# Designing a minibinder against RimI

The surface this binder covers on RimI, the ribosomal protein S18 acetylase of Ectothiorhodospira mobilis, has a varied chemistry. On one side, helices and a connecting loop display aromatic rings, methionines and isoleucines, with an arginine nearby. On the other, strands and loops mix hydrogen-bonding groups with another hydrophobic patch.

The target sequence: MTRTPFEIHIATQDHLSEIAYLARRIWHQCYPGIISREQIEYMLARMYSEPTLARDLAQGVTYYRLLHGERPAGFAACGPDACGHGQAWLHKLYVLAEHQGRGAGRALIERACADAAAAGHRLMLLRVNRENTRAIRAYQRCGFSLRETRCDDIGGGFVMDDYILQRRL

The starting binder, 80 residues with four helices: MSFFDFEATPKSFAKYFFLGENPEFGAMIVAKAIKDGNKERARKFLKIGKEYEKILSKAPEPNRELFLIFMKKLEEFLKK

This is the structural model for those sequences.
């Protein structure tokens, strides 16, 4: 009667091809007819090649593998704040469409938060567009609350319309 | 939770490329407008994207390249 649970494991060098595979699936579902197959593959090689992912690991990013049974179902990426203020950032959170709406995103968030807490971080941070009320509600159900409504000035008079959400660890 | 079905406003799409956050979300938002044939939304994206081109050096690679690819696709879509 119980459904097959999601399992979450930290990615090692041996799992980077799985992350690249998941990114490839997502990109080939989102961009056909918009950019060419060749452009998709070119950008994937820039953003999700194994050497690129390995560099992320070397720079302190942790990738989390989400499995449903033995099948890759999604991933997350979490890293320390560049300023080293006892904060961690949730950079990426991806769940394949067939696995969405089943608690997979929450499971990834809970694992990343647990590990960040064990590493001594006091906060988990993420950025979300203020008008994405569905995502904001989902993050709030995962224990995030509003930290601030502004972001770094990126020049030229541009001001972000995003929320920084925080979760105490 | 669906991170691939959210809609961002035209004001926010360009920011995904410039702050080192998930640039593919900015690209997905543009792609969705083009796939839907939504010229009104595409025009708004193009207008805002042109303002961000003034600070293009703030976009890290590879985000900058992805941004420029999708700006070009917006222009092509609106030409027809």
């Amino acid at each position: 009667m119980t459904r097959t649970p999601f399992e979450i494991h930290i990615a090692t060098q041996d799992h980077l091809s799985e992350i690249a595979y998941l990114a490839r699936r997502i990109w080939h579902q989102c961009y056909p007819g918009i950019i060419s197959r060749e452009q998709i593959e070119y950008m994937l090689a820039r953003m999700y090649s194994e050497p690129t992912l390995a560099r992320d690991l070397a720079q302190g990013v942790t990738y989390y593998r989400l499995l449903h049974g033995e099948r890759p179902a999604g991933f997350a990426a979490c890293g320390p704040d560049a300023c080293g203020h006892g904060q961690a950032w949730l950079h990426k959170l991806y769940v394949l469409a067939e696995h969405q709406g089943r608690g997979a995103g929450r499971a990834l968030i809970e694992r990343a938060c647990a590990d960040a807490a064990a590493a001594g971080h006091r906060l988990m941070l993420l950025r979300v567009n203020r008008e994405n009320t569905r995502a904001i509600r989902a993050y709030q159900r995962c224990g995030f609350s509003l930290r601030e409504t502004r972001c770094d000035d990126i020049g030229g008079g541009f001001v972000m319309d995003d929320y920084i959400l925080q979760r105490r660890l | 939770m669906s991170f691939f079905d959210f809609e961002a406003t035209p004001k926010s799409f360009a920011k995904y490329f410039f702050l080192g956050e998930n640039p593919e979300f900015g690209a997905m938002i543009v792609a969705k407008a083009i796939k839907d044939g939504n010229k009104e939304r595409a025009r708004k994206f193009l207008k805002i994207g042109k303002e961000y081109e003034k600070i293009l050096s703030k976009a890290p690679e590879p985000n900058r390249e992805l941004f420029l690819i999708f700006m070009k696709k917006l222009e092509e879509f609106l030409k027809k």

Nothing here is measured in a lab: every structure and every outcome comes from computer prediction. Each design makes one or more swaps in the working design, the best binder so far, and is compared with it. Swaps always refer to binder positions.

1. For the F6L/T9D/P60G variant, predicted binding strength stays about the same. The binder's new Asp9 rests against target Glu131 as Thr9 did, although this brings two negative charges together. Binder position 6 gives up a faint contact with target Asn132, and position 60 has no lasting contact either way. These loop positions seem to tolerate the swaps, but the working design is unchanged.

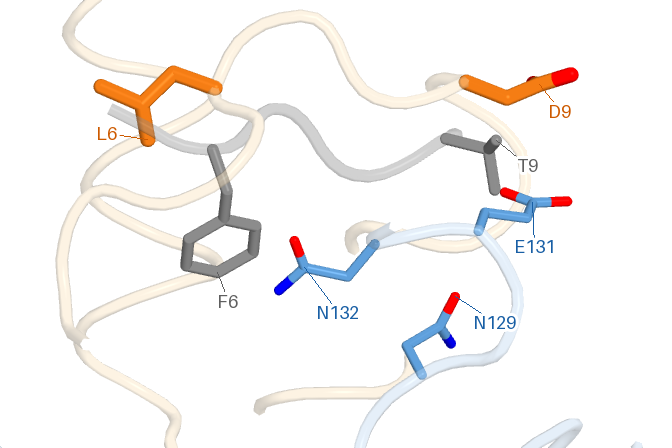
T9D and F6L near target Asn129, Glu131 and Asn132, with old side chains in gray, new ones in orange and target residues in blue. Throughout, dashed lines are the polar contacts of just the one model drawn; the text counts only contacts that most of the models share.

2. When it comes to M1I/I34T/E65A, predicted binding gets worse. The variant cannot be placed reliably, so only the old contacts offer clues. Binder Met1 lay against target Ala138 and Tyr139, and binder Ile34 against the target's own Ile34. Binder Glu65 made a hydrogen bond to target Tyr42 and a salt bridge to Arg46, both impossible for alanine's side chain. Any of the swaps could be responsible.

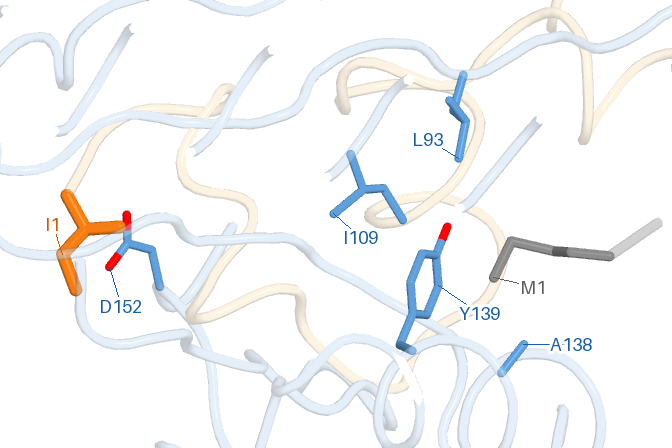
M1I, laid onto the earlier design's pose, near target Leu93, Ala138 and Tyr139.

3. Following K35S/E65K, the binder is expected to bind more weakly. No dependable bound structure emerges. Serine is probably too short for the hydrogen bonds that binder Lys35 made to the backbone of target Gln29 and Cys30. Lysine at binder position 65 would turn an attraction to target Arg46 into repulsion, though the two effects cannot be separated.

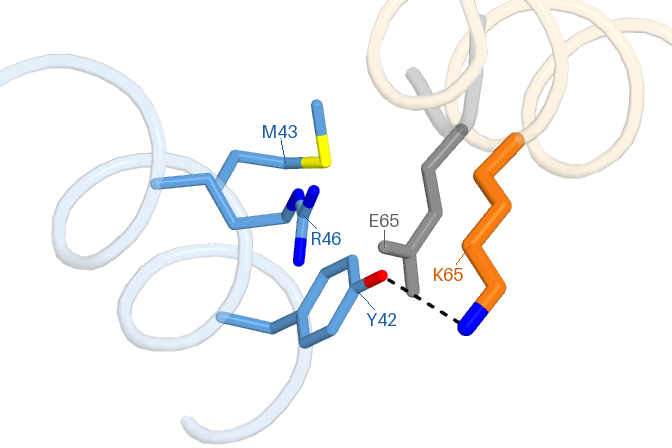
E65K beside target Tyr42, Met43 and Arg46.

4. The M28E/L56F/I69L variant's modelled affinity is lower than the working design's. Its placement is uncertain. Binder Met28 sat against target Cys30 and Tyr31, where a charged glutamate may be costly to bury. Binder Ile69 touched target Met43, while binder Leu56 had no regular partner on the target, so altered packing at the interface or within the binder could also contribute.

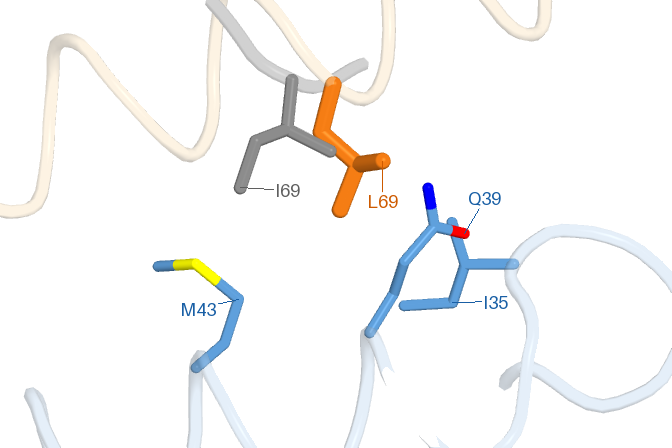
I69L near target Ile35, Gln39 and Met43.

5. For the L19V/E21D variant, predicted binding strength grows. Both swaps lie in the loop between the binder's first two helices. Where Glu21 made no lasting contact, the shorter Asp21 lies against target His91 and hydrogen-bonds to it, while its backbone bonds to target Lys92. Binder Val19 keeps leucine's contact with target Met160 but lets go of Ile154. Smaller side chains may help this loop settle against the target's strands. Both swaps enter the working design.

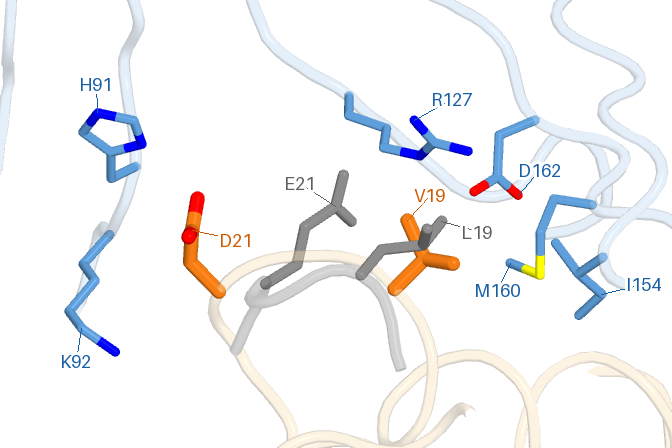
L19V and E21D with target His91, Lys92, Ile154 and Met160.

6. With K35L, predicted binding gets much better. Lys35, on the binder's second helix, hydrogen-bonded to the backbone of target Gln29 and Cys30 and leaned on target Ile34. Leucine gives up those bonds and nestles against both Pro32 and Ile34 of the target. This nonpolar loop apparently suits a hydrophobic partner better than a flexible, charged one, even at the price of hydrogen bonds. The swap is carried forward.

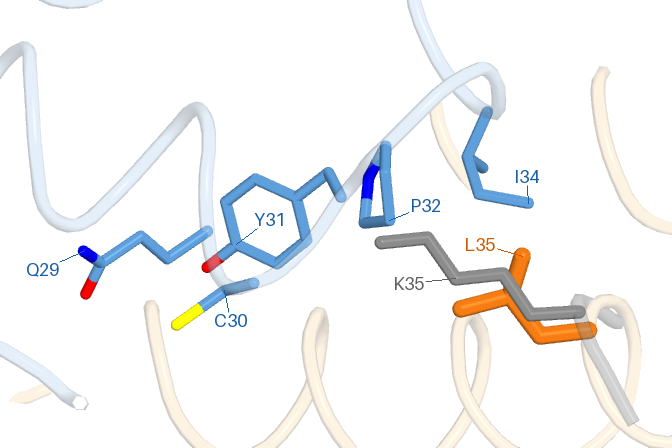
K35L beside target Gln29, Cys30, Pro32 and Ile34.

7. Following F6I/L66M, the binder is predicted to bind far more weakly. Binder Ile6 only grazes target Asn132, on which Phe6 rested. On the binder's fourth helix, Met66 keeps leucine's contacts with target Trp27 and Met43 and adds Met47. Elsewhere, binder Phe18 and Asp21 lose their packing against target Ile154 and His91, respectively. The interface shifts, but the contacts do not clearly explain so large a drop.

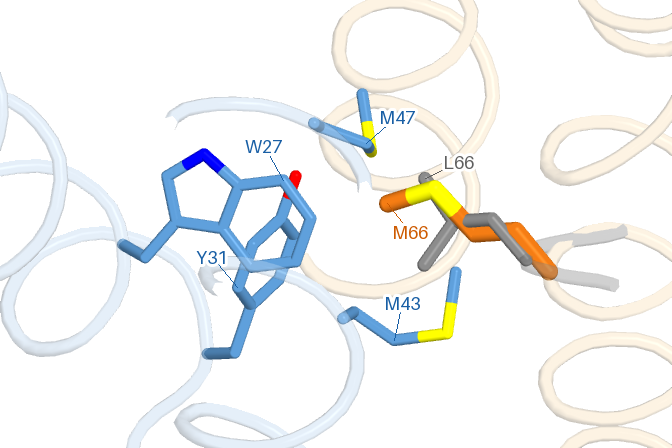
L66M among target Trp27, Tyr31, Met43 and Met47.

8. The K15Y/L66V variant's computed affinity is far lower than the working design's. There is no trustworthy complex to inspect. Binder Lys15 lay along target Met160 and hydrogen-bonded to the backbone of Asp161, an arrangement a rigid tyrosine may not reproduce. Valine at binder position 66 may fall short of target Trp27 and Met43. Either swap could account for the loss.

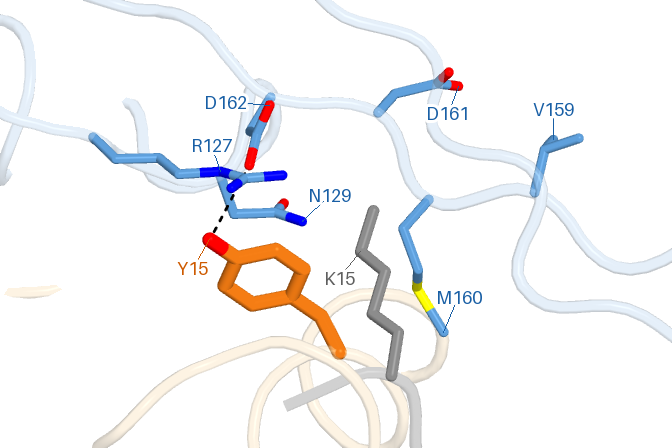
K15Y near target Val159, Met160 and Asp161.

9. For the V19L variant, predicted binding strength shrinks sharply. Binder Val19 sat against target Met160, and restoring the original leucine leaves the binding mode unresolved. This single swap shows that valine matters in the working design. Since the starting binder accommodated leucine, the preference probably depends on the other swaps adopted since, perhaps nearby Asp21.

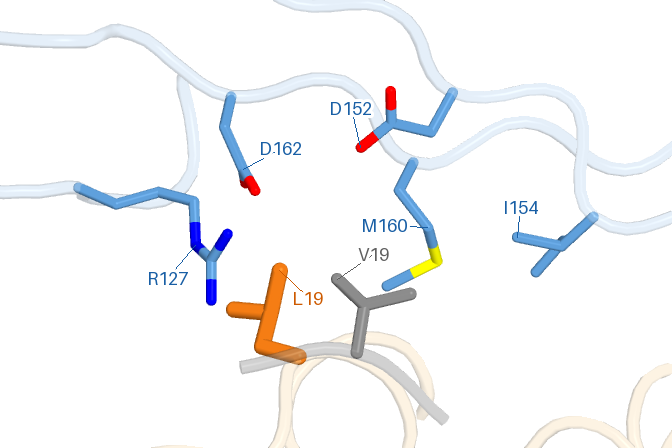
V19L near target Arg127, Ile154 and Met160.

10. When it comes to N22R, modelled binding gets much worse. Binder Asn22, just before the second helix, hydrogen-bonded to the backbone of target His91 and to Tyr94. The arginine variant finds no convincing placement. A long, positive side chain probably cannot reproduce the small amide's geometry, and target Lys92 and Arg127 nearby may repel it.

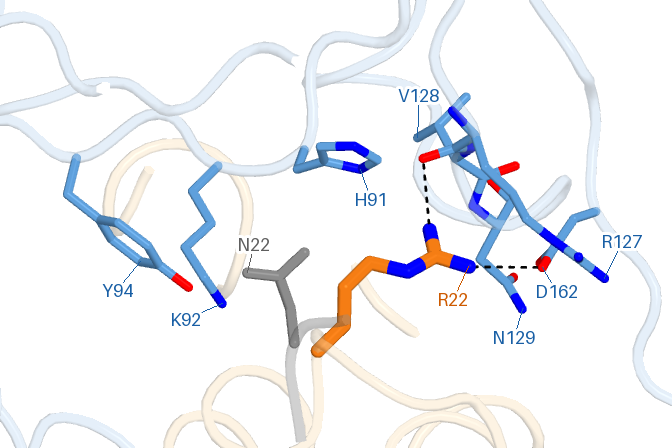
N22R among target His91, Lys92, Tyr94 and Arg127.

11. Following E24D, the binder is expected to bind far more weakly. Like Glu24, binder Asp24 sits against target Trp27 and Tyr48, but it trades a hydrogen bond to Tyr94 for one to Trp27. Binder Phe18 and Asp21 also lose packing on the target's strands. The charge is unchanged and the side chain is one carbon shorter, which suggests that reach matters in this aromatic site.

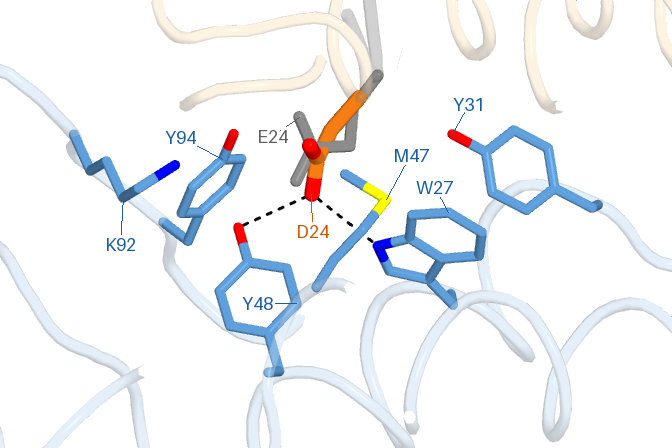
E24D among target Trp27, Tyr31, Tyr48 and Tyr94.

12. The F6L/A8G/N22R variant's predicted affinity is far lower than the working design's. Its bound position is unclear. Binder Phe6 rested on target Asn132, and binder Ala8 only brushed target Glu131. N22R already causes a large loss alone, so replacing the hydrogen-bonding asparagine is the simplest explanation, and the accompanying swaps do not rescue it.

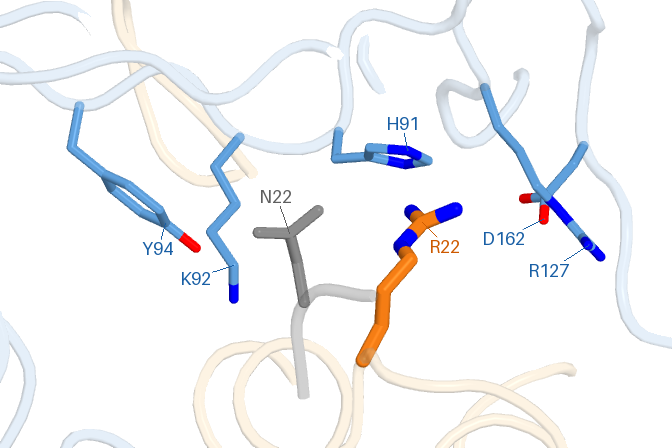
N22R with target His91, Lys92, Tyr94, Arg127 and Asp162.

13. For the E61I variant, computed binding strength falls steeply. Binder Glu61, in the loop before the fourth helix, formed a salt bridge with target Arg46, which isoleucine merely skims. Packing by binder Phe18 and Asp21 is lost too. The charge pair likely helps hold the whole binder in position, a job a nonpolar side chain would do poorly.

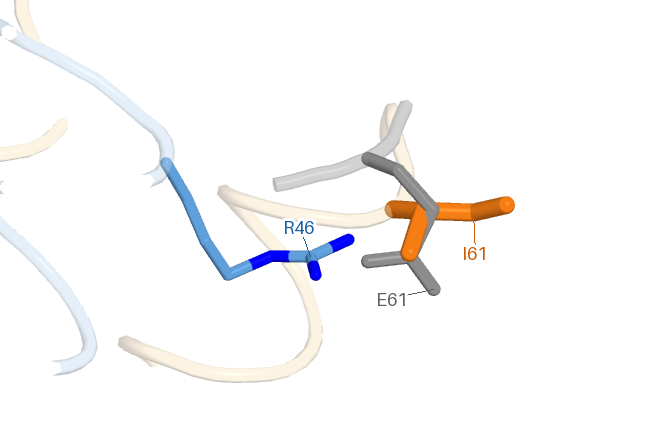
E61I beside target Arg46.

14. With F25Q/I34V, predicted binding gets much worse. Binder Phe25 lay against target Tyr94, while Gln25 hardly reaches it, and binder Glu24 loses its hydrogen bond to the same tyrosine. Binder Val34 still meets target Ile34, though binder Lys73 slips off target Ile35. A looser hold on Tyr94 is a plausible cause, but neither swap is tested alone.

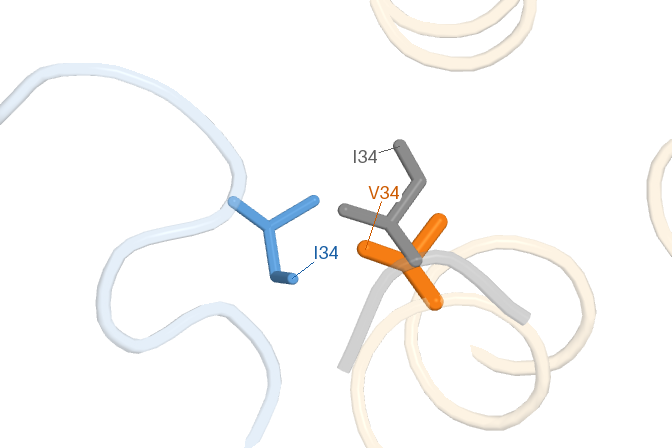
The binder's I34V swap beside the target's Ile34.

15. Following F4L/T9S/F25D, the binder is predicted to bind more strongly. Binder Asp25 stays against target Tyr94 and adds a hydrogen bond, while binder Glu24 switches from bonding with that tyrosine to packing against it. Where binder Phe4 made only glancing contacts, the backbone of Leu4 bonds to target Arg134, and binder Met1 and Phe3 gain contacts with target Leu93 and Ala135, respectively. Binder Ser9 still touches target Glu131, without threonine's hydrogen bond. The gain could come from Asp25, the resettled N-terminus or both. All three swaps join the working design.

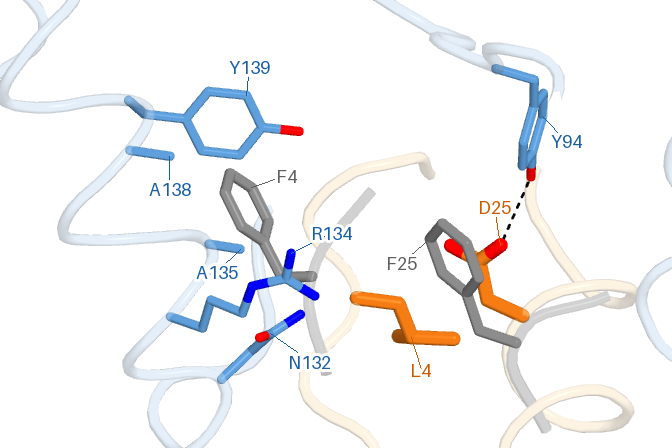
F4L and F25D with target Tyr94, Asn132, Arg134 and Ala135.

16. The A27H variant's modelled affinity is far lower than the working design's. Binder Ala27, on the second helix, sat directly against target Tyr31. The histidine variant yields no reliable complex, so the reason is an inference: a space that fits a methyl group probably has no room for a ring.

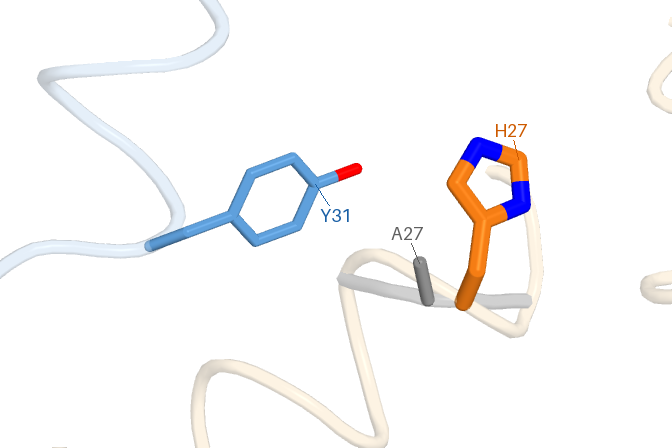
A27H, laid onto the earlier design's pose, beside target Tyr31.

17. For the S9H/D21W variant, expected binding strength shrinks greatly. How it would sit on the target is uncertain. Binder Asp21 hydrogen-bonded to target His91 and, through its backbone, to Lys92, and a bulky tryptophan could disrupt both. Histidine at binder position 9, next to target Glu131, may share the responsibility.

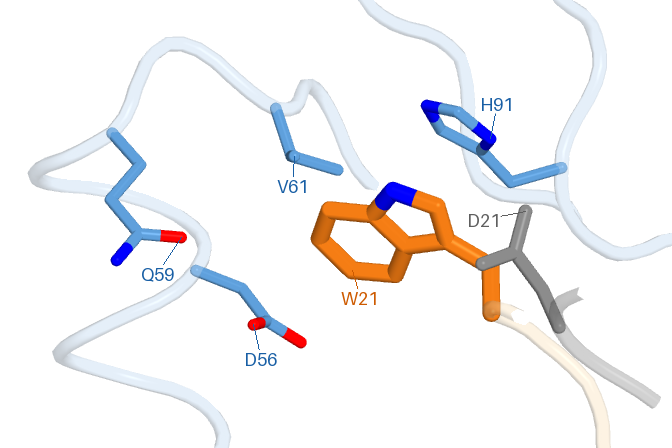
D21W near target Asp56, Gln59, Val61 and His91.

18. When it comes to E24T/L35I/K73R, predicted binding gets much worse. Binder Thr24 keeps contact with target Trp27 and Tyr31 but loses Tyr48, Tyr94 and glutamate's salt bridge to Lys92. Binder Ile35 touches target Ile34 but misses Pro32. Binder Arg73 gains hydrogen bonds to the backbone of target Gly33 and Ile34 while leaving target Ile35. The result fits a need for reach at binder position 24, although the other swaps may contribute.

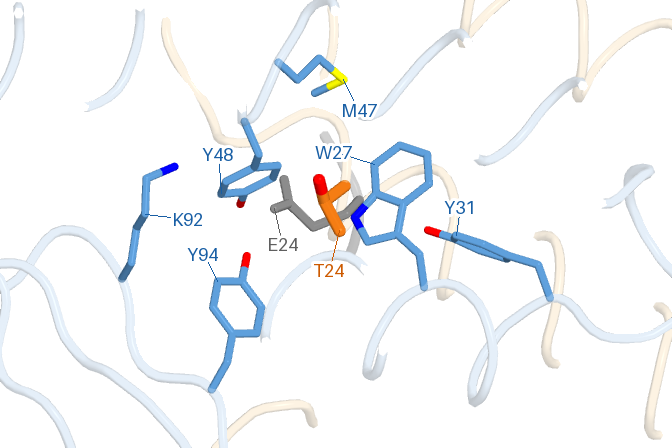
E24T among target Trp27, Tyr48, Lys92 and Tyr94.

The best design overall is design 15, which carries F4L/T9S/L19V/E21D/F25D/K35L relative to the start and is predicted to bind far better than the starting binder.

Its sequence: MSFLDFEASPKSFAKYFFVGDNPEDGAMIVAKAILDGNKERARKFLKIGKEYEKILSKAPEPNRELFLIFMKKLEEFLKK

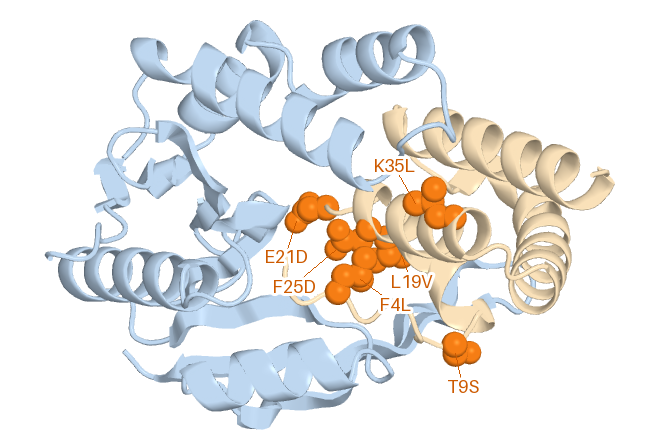
The whole final complex, with the target in pale blue, the binder in pale orange and side chains that differ from the start as orange spheres.

What does this target want from a binder? Around target His91, Lys92 and Tyr94, the predictions favor polar side chains of the appropriate length. Single swaps support binder Asn22 and Glu24, the latter also reaching target Trp27 and Tyr48. Binder Asp21 and Asp25 add hydrogen bonds here, though each arrives alongside other swaps.

On the nonpolar patches, the predictions favor closely fitted hydrophobic residues: binder Leu35 against target Pro32 and Ile34, a small Ala27 against target Tyr31, and a compact Val19 against target Met160. Binder Met28 and Leu66 also look worth keeping, on the weaker evidence of combined swaps. Near target Arg46, they favor acidic residues, clearly at binder position 61 and probably at 65.

The binder's N-terminal loop appears to allow some variation. Elsewhere, the predictions argue against added bulk at binder positions 19, 21, 22 and 27, a shorter side chain at 24, and any loss of the negative charge facing target Arg46.